A nanobody against an alphaproteobacterial AsnC/Lrp ligand binding domain protein

The nanobody covers a surface of loops, strand segments and neighboring helix residues, where glutamates lie among hydrophobic side chains and accessible backbone groups. This surface belongs to the target, a transcription regulator AsnC/Lrp ligand binding domain-containing protein from Alphaproteobacteria. All structures and outcomes here are computed, and none is confirmed by experiment.

Target sequence: MTNGLHRHGAFDHYAAQTTLQEISMKPIFVQLQCAPGKTYDVADAIYQTELVSELYSTSGDYDLLLKVYIEEGQDIGKFINDNIANIPGIVRSLTTLTFKAF

Starting nanobody: EVQLVESGGGVVQPGGSLRLSCAASGFIFKNRSMYWYRQAAGIERELIAAITLFGTIKYVDSVKGRFTISRDNSENTMYLQMNSLRAEDTGLYYCARQRPNVGGLPPTERFLSWGQGTLVTVSS

This is the structural model for those sequences.
Amino acid sequence: MTNGLHRHGAFDHYAAQTTLQEISMKPIFVQLQCAPGKTYDVADAIYQTELVSELYSTSGDYDLLLKVYIEEGQDIGKFINDNIANIPGIVRSLTTLTFKAF
Amino acid sequence: EVQLVESGGGVVQPGGSLRLSCAASGFIFKNRSMYWYRQAAGIERELIAAITLFGTIKYVDSVKGRFTISRDNSENTMYLQMNSLRAEDTGLYYCARQRPNVGGLPPTERFLSWGQGTLVTVSS
Repeated sequence: MTNGLHRHGAFDHYAAQTTLQEISMKPIFVQLQCAPGKTYDVADAIYQTELVSELYSTSGDYDLLLKVYIEEGQDIGKFINDNIANIPGIVRSLTTLTFKAF
Repeated sequence: EVQLVESGGGVVQPGGSLRLSCAASGFIFKNRSMYWYRQAAGIERELIAAITLFGTIKYVDSVKGRFTISRDNSENTMYLQMNSLRAEDTGLYYCARQRPNVGGLPPTERFLSWGQGTLVTVSS
């Protein structure tokens, strides 16, 4: 039975059992409040990091919403501080961890 | 234009060593997980080693203890040190990087960028 991704030749099941398992990555969501007039500058800087999978402008108390995949077990706070929070124009951030996708 | 250029392949006797390099350009190397795959004739490519942007290293069992993956982010280069080579290690060795995820697509092997490969032949 195929799962719809692809088909394998006669050796594929054995080869798949000897290959490295996919590294576990989980999404987190980061909301950014930007200084007045800085939202598009911050969004461009975020986009250019090549670290985010999705980036949206939003209504409400925050201006931007990011979806970022993080390897399980990583220091999320350090990652955000080193790659996101250092961008000029960010007033504050809120990081939302995820536990399970339904 | 993403470019991945493998080098360092060659012919070596069983028990020998080779060091492969993957020179990368056209993307922010430090922000991408990087992978080594190999392909023997007549079978699909298999993932053999990974080094993530977070520094985590993983190997398939068949190469653990013999191969060492590393990266130099200042030189945009990934390496594979291959020791105690065996005939079954013969094949084309490819480096790969995961494409940035945009629009919500999950990371999968389908979204890899590939080099052209470097040939490793282990024979007596």

Numbering runs sequentially along each chain, with no antibody scheme. At the start, the binder's CDR1 loop meets target Thr49, Glu50 and Leu51, while CDR2 lies over target Ile23 and the region around Glu71. CDR3 reaches target Ser53, Glu54 and Tyr69, and the framework rests on target Leu20. Each design mutates the template, meaning the best design so far.

1. Assuming the binder acquires K58R and N101P, the complex is predicted to be more stable. In CDR2, Arg58 lies against target Ile23 as the lysine does, and in CDR3, Pro101 takes over the asparagine's contact with target Ser53. The binder shifts, its Gly104 gaining a backbone hydrogen bond with target Ser53 as its Ile28 leaves target Glu50. Proline may hold CDR3 in a shape suited to backbone pairing, but the two mutations cannot be separated. Both carry forward into the template.

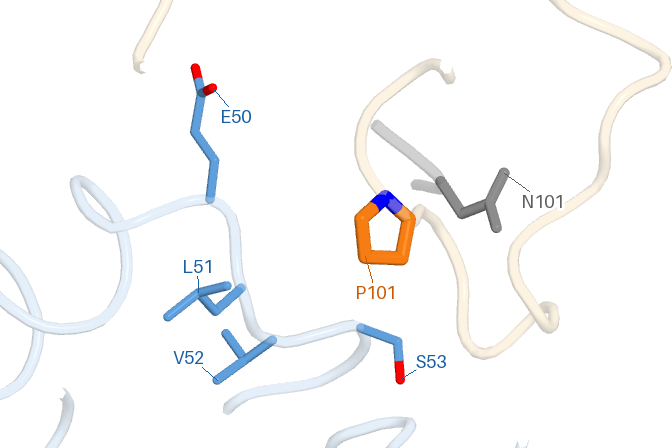
N101P near target Leu51 and Ser53, with the old binder laid onto the new pose; the old side chain is gray, the new one orange and the target's residues blue. Throughout, dashed lines are the polar contacts of just the one model drawn; a bond that most other predictions lack is treated as absent in the text.

2. Under R58Y and P106Y, predicted binding is worse. Binder Arg58 rests on target Ile23 and CDR3 Pro106 on target Tyr69, whereas neither tyrosine finds a lasting partner. The binder moves, adding CDR1 contacts with target Glu50 but giving up the Gly104 bond to target Ser53, the Pro107 contact with target Tyr69 and the Leu47 contact with target Leu20. The gains at CDR1 apparently fail to offset these losses.

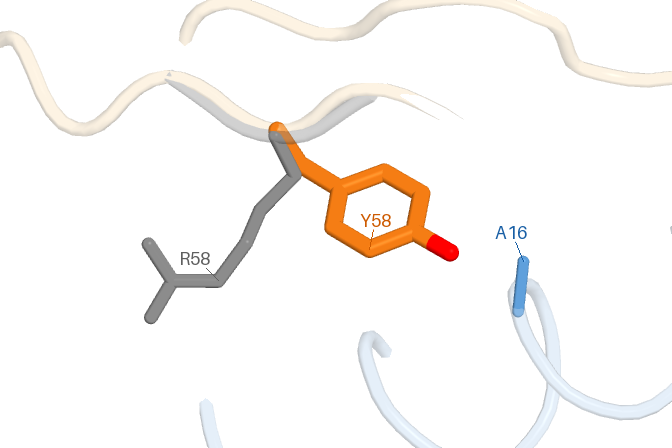
R58Y with target Ala16, the old binder laid onto the new pose.

3. In models of the complex, the N31Q and F54L variant binds far less favorably than the template. In the template, CDR1 Asn31 hydrogen-bonds to the backbone of target Thr49 and touches target Leu51, while CDR2 Phe54 sits against target Ile70, Glu71, Gln74 and Phe79. The variant cannot be placed reliably, so its contacts are unknown. Glutamine may overreach the backbone bond, or leucine may fill the ring's site poorly.

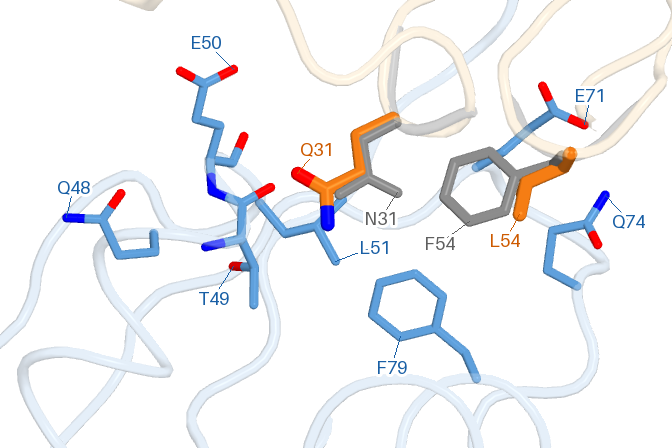
F54L and N31Q laid onto the template's pose, near target Thr49, Leu51, Glu71 and Phe79.

4. With T56L and R97E, the complex is expected to be far less stable. CDR2 Thr56 lies against target Glu71 and hydrogen-bonds to it, which a leucine side chain cannot do. Arg97, at the base of CDR3, has no consistent target contact, but reversing its charge might disturb the loop or repel this acidic surface. No dependable arrangement of the complex emerges to test either idea.

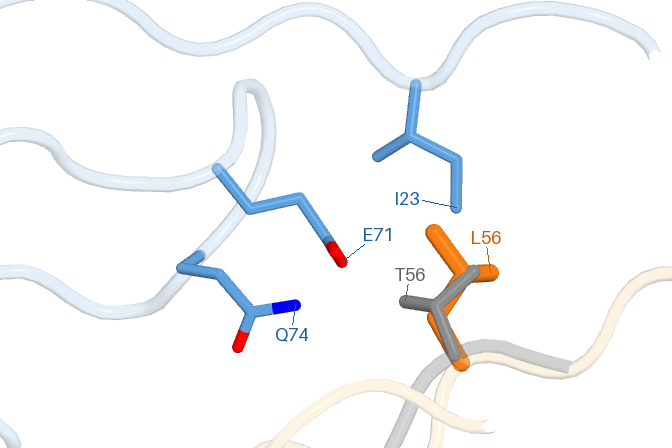
T56L laid onto the template's pose, near target Ile23, Glu71 and Gln74.

5. Under F27I and G104A, computed binding is worse. CDR1 Phe27 stays clear of the target, and Ile27 only grazes target Glu50. Binder Gly104 uses its backbone to hydrogen-bond with target Ser53, Lys67 and Tyr69, while Ala104 merely brushes target Ser53 and Glu54. Binder Pro106 and Pro107 also come off target Tyr69. Glycine allows backbone angles that other residues resist, so even a methyl group may reshape this turn.

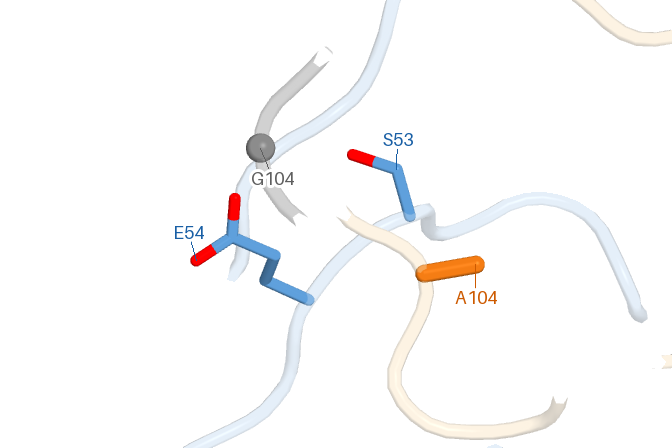
G104A beside target Ser53 and Glu54, the old binder laid onto the new pose.

6. In the modelled complex, the N31S and G104I variant binds less favorably than the template. Binder Ser31 keeps the asparagine's bond to the target Thr49 backbone and its contact with target Leu51, and adds target Glu50. Binder Ile104 loses the glycine's hydrogen bonds, and the prolines at 106 and 107 again leave target Tyr69. The resemblance to design 5 makes position 104 the likelier cause.

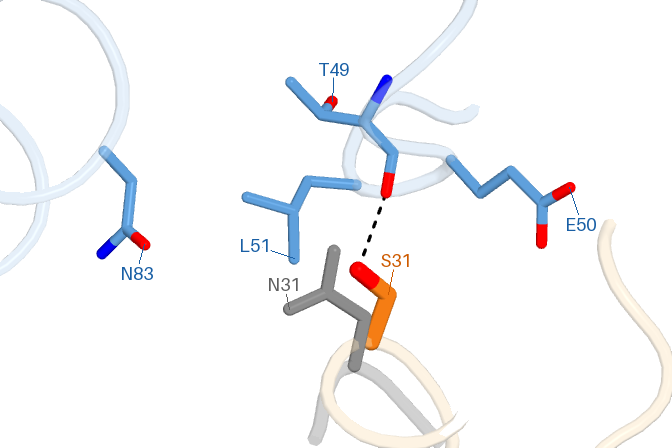
N31S among target Thr49, Glu50, Leu51 and Asn83.

7. If the binder takes on F54N and P101E, the predicted complex is much less stable. Binder Phe54 covers the patch around target Ile70 and Phe79, and binder Pro101 touches target Ser53, but the variant has no trustworthy position to compare. Asparagine offers little nonpolar surface, while glutamate frees the loop and brings negative charge toward an acidic target. Either could account for the drop.

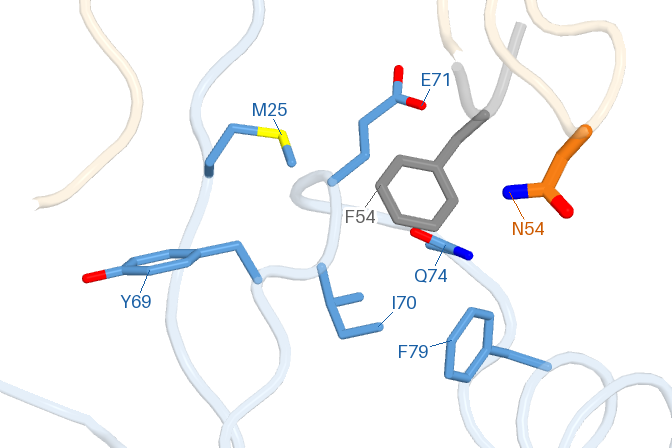
F54N with target Met25, Ile70, Glu71, Gln74 and Phe79.

8. Under T56L and F111D, binding is predicted to be worse. Binder Leu56 trades the threonine's hydrogen bond and packing with target Glu71 for contact with target Gly73. CDR3 position 111 has no regular partner on the target before or after, and the shifted binder loses its Gly104 bond to target Ser53. T56L also appears in design 4, so the steeper fall there suggests a separate cost from R97E.

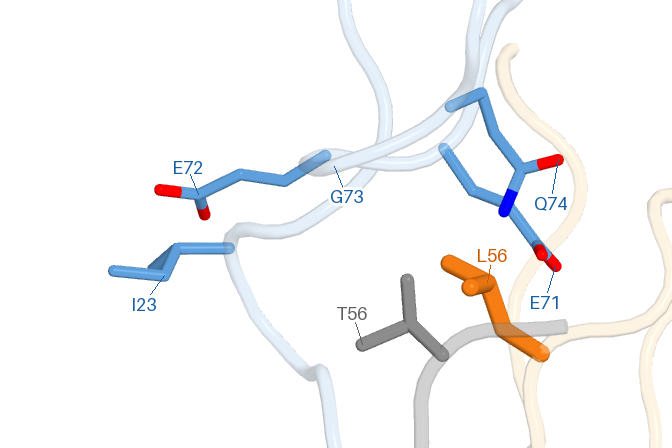
T56L with target Ile23, Glu71, Glu72 and Gly73.

9. In the computed complex, the F54I and G104A variant binds far less favorably than the template. The mutations remove both the ring lying on target Ile70 and Phe79 and the glycine that pairs with target Ser53, and the binder's placement becomes uncertain. G104A accompanies a milder loss in design 5, which suggests that branched isoleucine substitutes poorly for the flat ring.

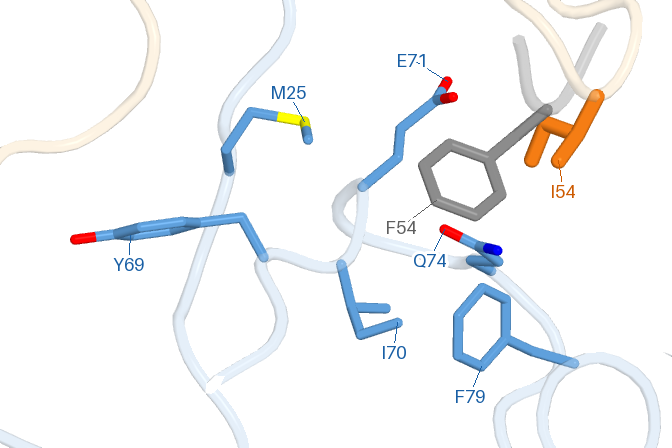
F54I with target Tyr69, Ile70, Glu71, Gln74 and Phe79.

10. Given I28K and F54S, the complex is expected to be far less stable. CDR1 Ile28 leans on target Thr49 in the template, and lysine puts a charge at that contact. Serine is probably too small to span the site of binder Phe54, although no reliable structure shows this. Leucine, asparagine, isoleucine and serine at 54 all accompany large losses, though always alongside another mutation.

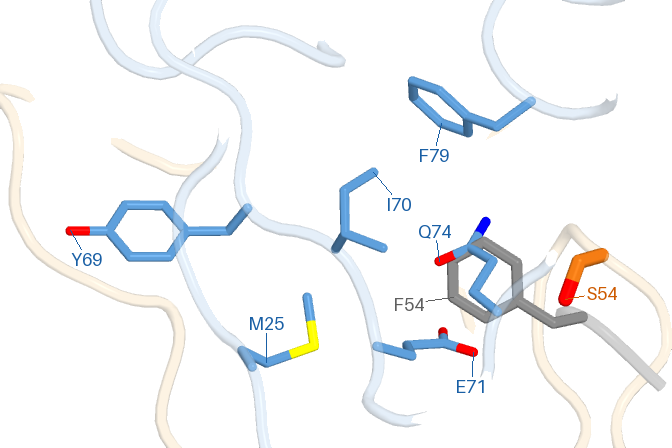
F54S with target Met25, Ile70, Glu71, Gln74 and Phe79.

11. Under I28M and S113M, predicted binding is essentially unaffected. Where binder Ile28 touches target Thr49, Met28 lies on target Glu50 and bonds to it through its own backbone. CDR3 position 113 remains off the interface, and binder Thr56 picks up target Ile23. Position 28 seems to accept another hydrophobic side chain, but neither mutation is kept, and design 1 remains the template.

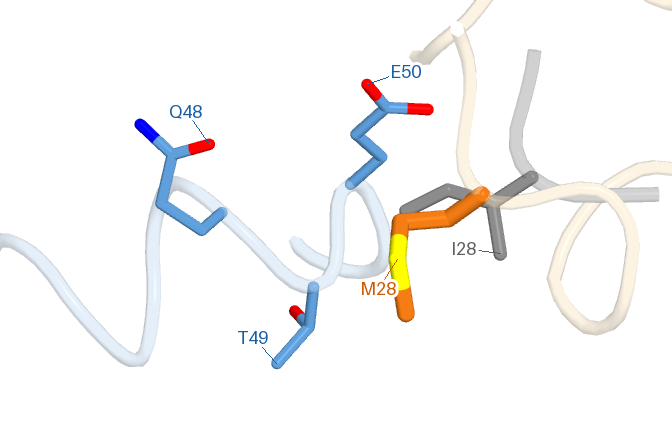
I28M beside target Gln48, Thr49 and Glu50.

12. When modelled with the target, the N31E and T56K variant binds far less favorably than the template. Binder Asn31 bonds to the target Thr49 backbone and binder Thr56 to target Glu71, while the variant settles into no credible arrangement. Glutamate cannot donate a hydrogen bond to a backbone carbonyl and may be repelled by target Glu50. Lysine could in principle pair with target Glu71, but any such benefit is hidden here.

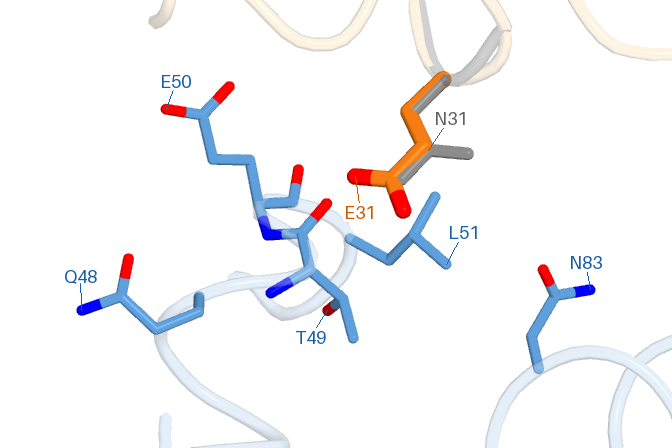
N31E laid onto the template's pose, near target Thr49, Glu50 and Leu51.

13. Should the binder acquire R58Y and P106I, the complex is predicted to be less stable. This time binder Tyr58 retains the arginine's contact with target Ile23. Binder Ile106 loses the proline's hold on target Tyr69, and neighboring Pro107 follows, although CDR1 gains packing on target Glu50. As in design 2, the cost could come from the lost positive charge, the altered CDR3 or both.

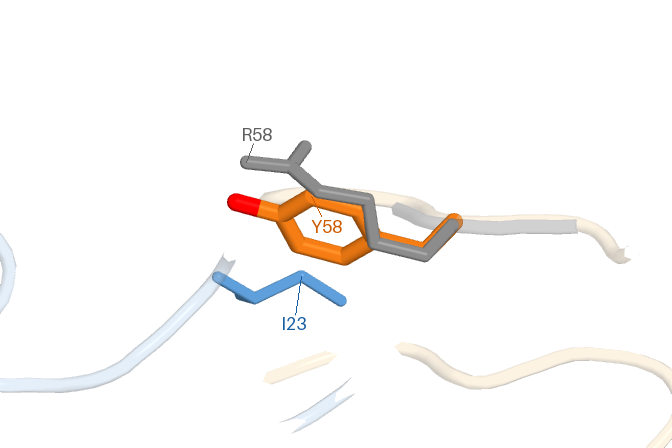
R58Y beside target Ile23, the old binder laid onto the new pose.

14. Under S33P and L53S, computed binding is better. CDR1 Ser33 has no steady partner, whereas Pro33 fits against target Ile23 and Glu71. CDR2 Leu53 hardly reaches target Leu51, but serine there hydrogen-bonds to target Glu71 through both backbone and side chain, a good match for a carboxylate. As the binder shifts, its Ile28 engages target Glu50 and its Tyr35 meets target Glu22. These gains seem to outweigh binder Thr52 losing its bond to target Glu71 and binder Phe54 leaving target Ile70 and Phe79. Both mutations join the template.

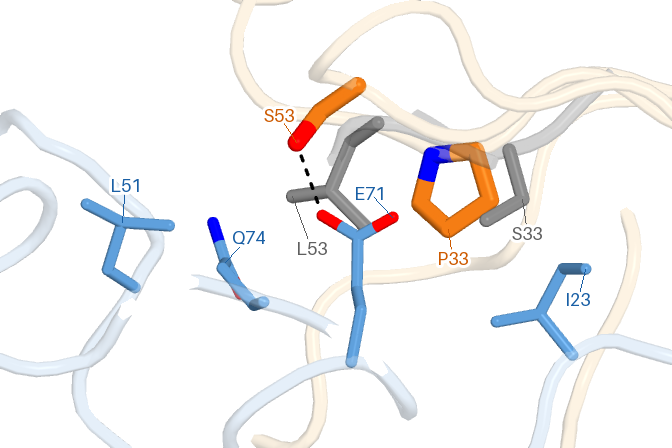
L53S and S33P with target Ile23, Leu51, Glu71 and Gln74.

15. In models of the complex, the Y35M and Q98I variant binds far less favorably than the new template. CDR1 Tyr35 lies across target Glu22 and Ile23 and hydrogen-bonds to the latter's backbone, while CDR3 Gln98 only skims target Ile23 and Met25. The variant's contacts cannot be assigned with confidence. Methionine lacks both ring and hydroxyl, making it the more obvious suspect, though Q98I may contribute.

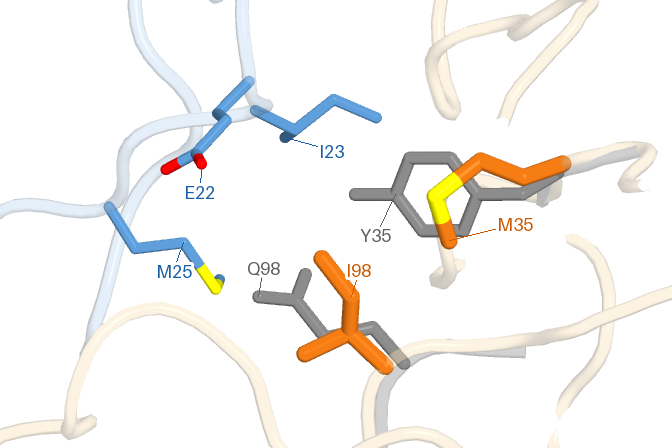
Y35M and Q98I with target Glu22, Ile23 and Met25.

16. Assuming the binder acquires P100I and G103L, the complex is expected to be more stable. In CDR3, Pro100 touches target Glu50, whereas Ile100 sits against target Ser53 and Tyr69, whose ring suits a nonpolar partner. Binder Gly103 has only a glancing contact with target Ser53, but Leu103 pairs with it backbone to backbone. Binder Pro107 leaves target Tyr69. The mutations may together seat the loop better along the target strand, and both are kept.

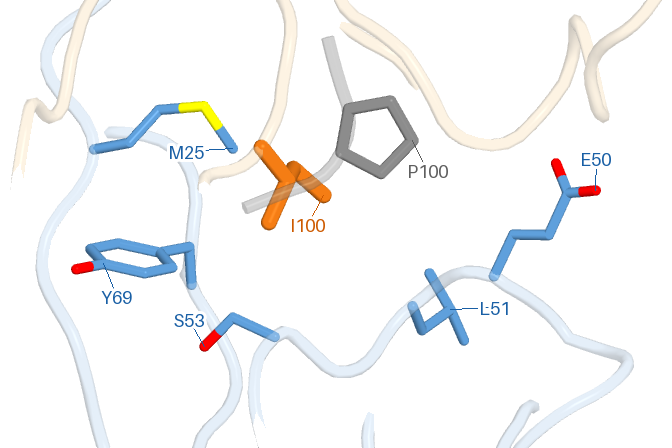
P100I with target Met25, Glu50, Ser53 and Tyr69.

Design 16 is the best overall, carrying S33P, L53S, K58R, P100I, N101P and G103L. Its predicted binding is far better than that of the starting nanobody, and its interface is modelled with moderate confidence.

Final nanobody: EVQLVESGGGVVQPGGSLRLSCAASGFIFKNRPMYWYRQAAGIERELIAAITSFGTIRYVDSVKGRFTISRDNSENTMYLQMNSLRAEDTGLYYCARQRIPVLGLPPTERFLSWGQGTLVTVSS

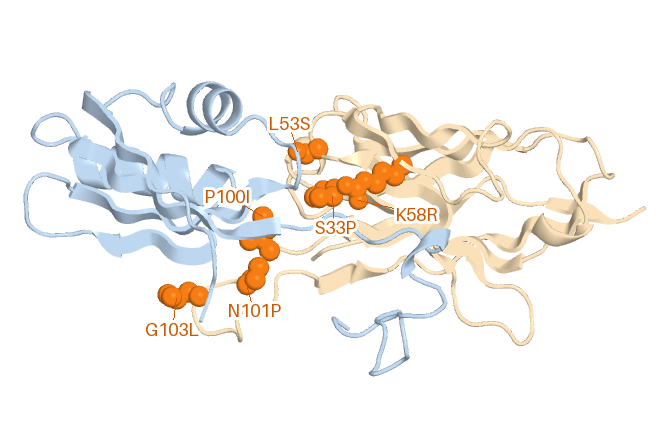
The whole final complex, with the target pale blue, the binder pale orange and the side chains that differ from the start as orange spheres.

The predictions favor a binder that hydrogen-bonds to the target's backbone and glutamates and surrounds those bonds with nonpolar packing. Because mutations come in pairs, each single-position preference is an inference. Against target Thr49 to Leu51, the favored CDR1 has a hydrophobic residue at 28, a short neutral donor at 31 and Arg32 bonding to the backbone. Target Leu20 to Ile23 is covered by binder Pro33, Tyr35, Leu47 and Arg58, with the arginine also forming a salt bridge to target Glu72 in the final model. Around target Glu71, the predictions favor small hydroxyl side chains at binder positions 53 and 56 and phenylalanine at 54. Along target Ser53 and Tyr69, they favor a CDR3 with nonpolar Ile100 and Pro101, backbone pairing through Leu103 and a flexible Gly104.

The same predictions argue against replacing binder Phe54 with a smaller residue, removing the Tyr35 ring and hydroxyl, adding a side chain at 104, or exchanging Arg58 and Pro106 together. They also discourage new acidic residues against this glutamate-rich surface, since every design that adds one is predicted to bind less well.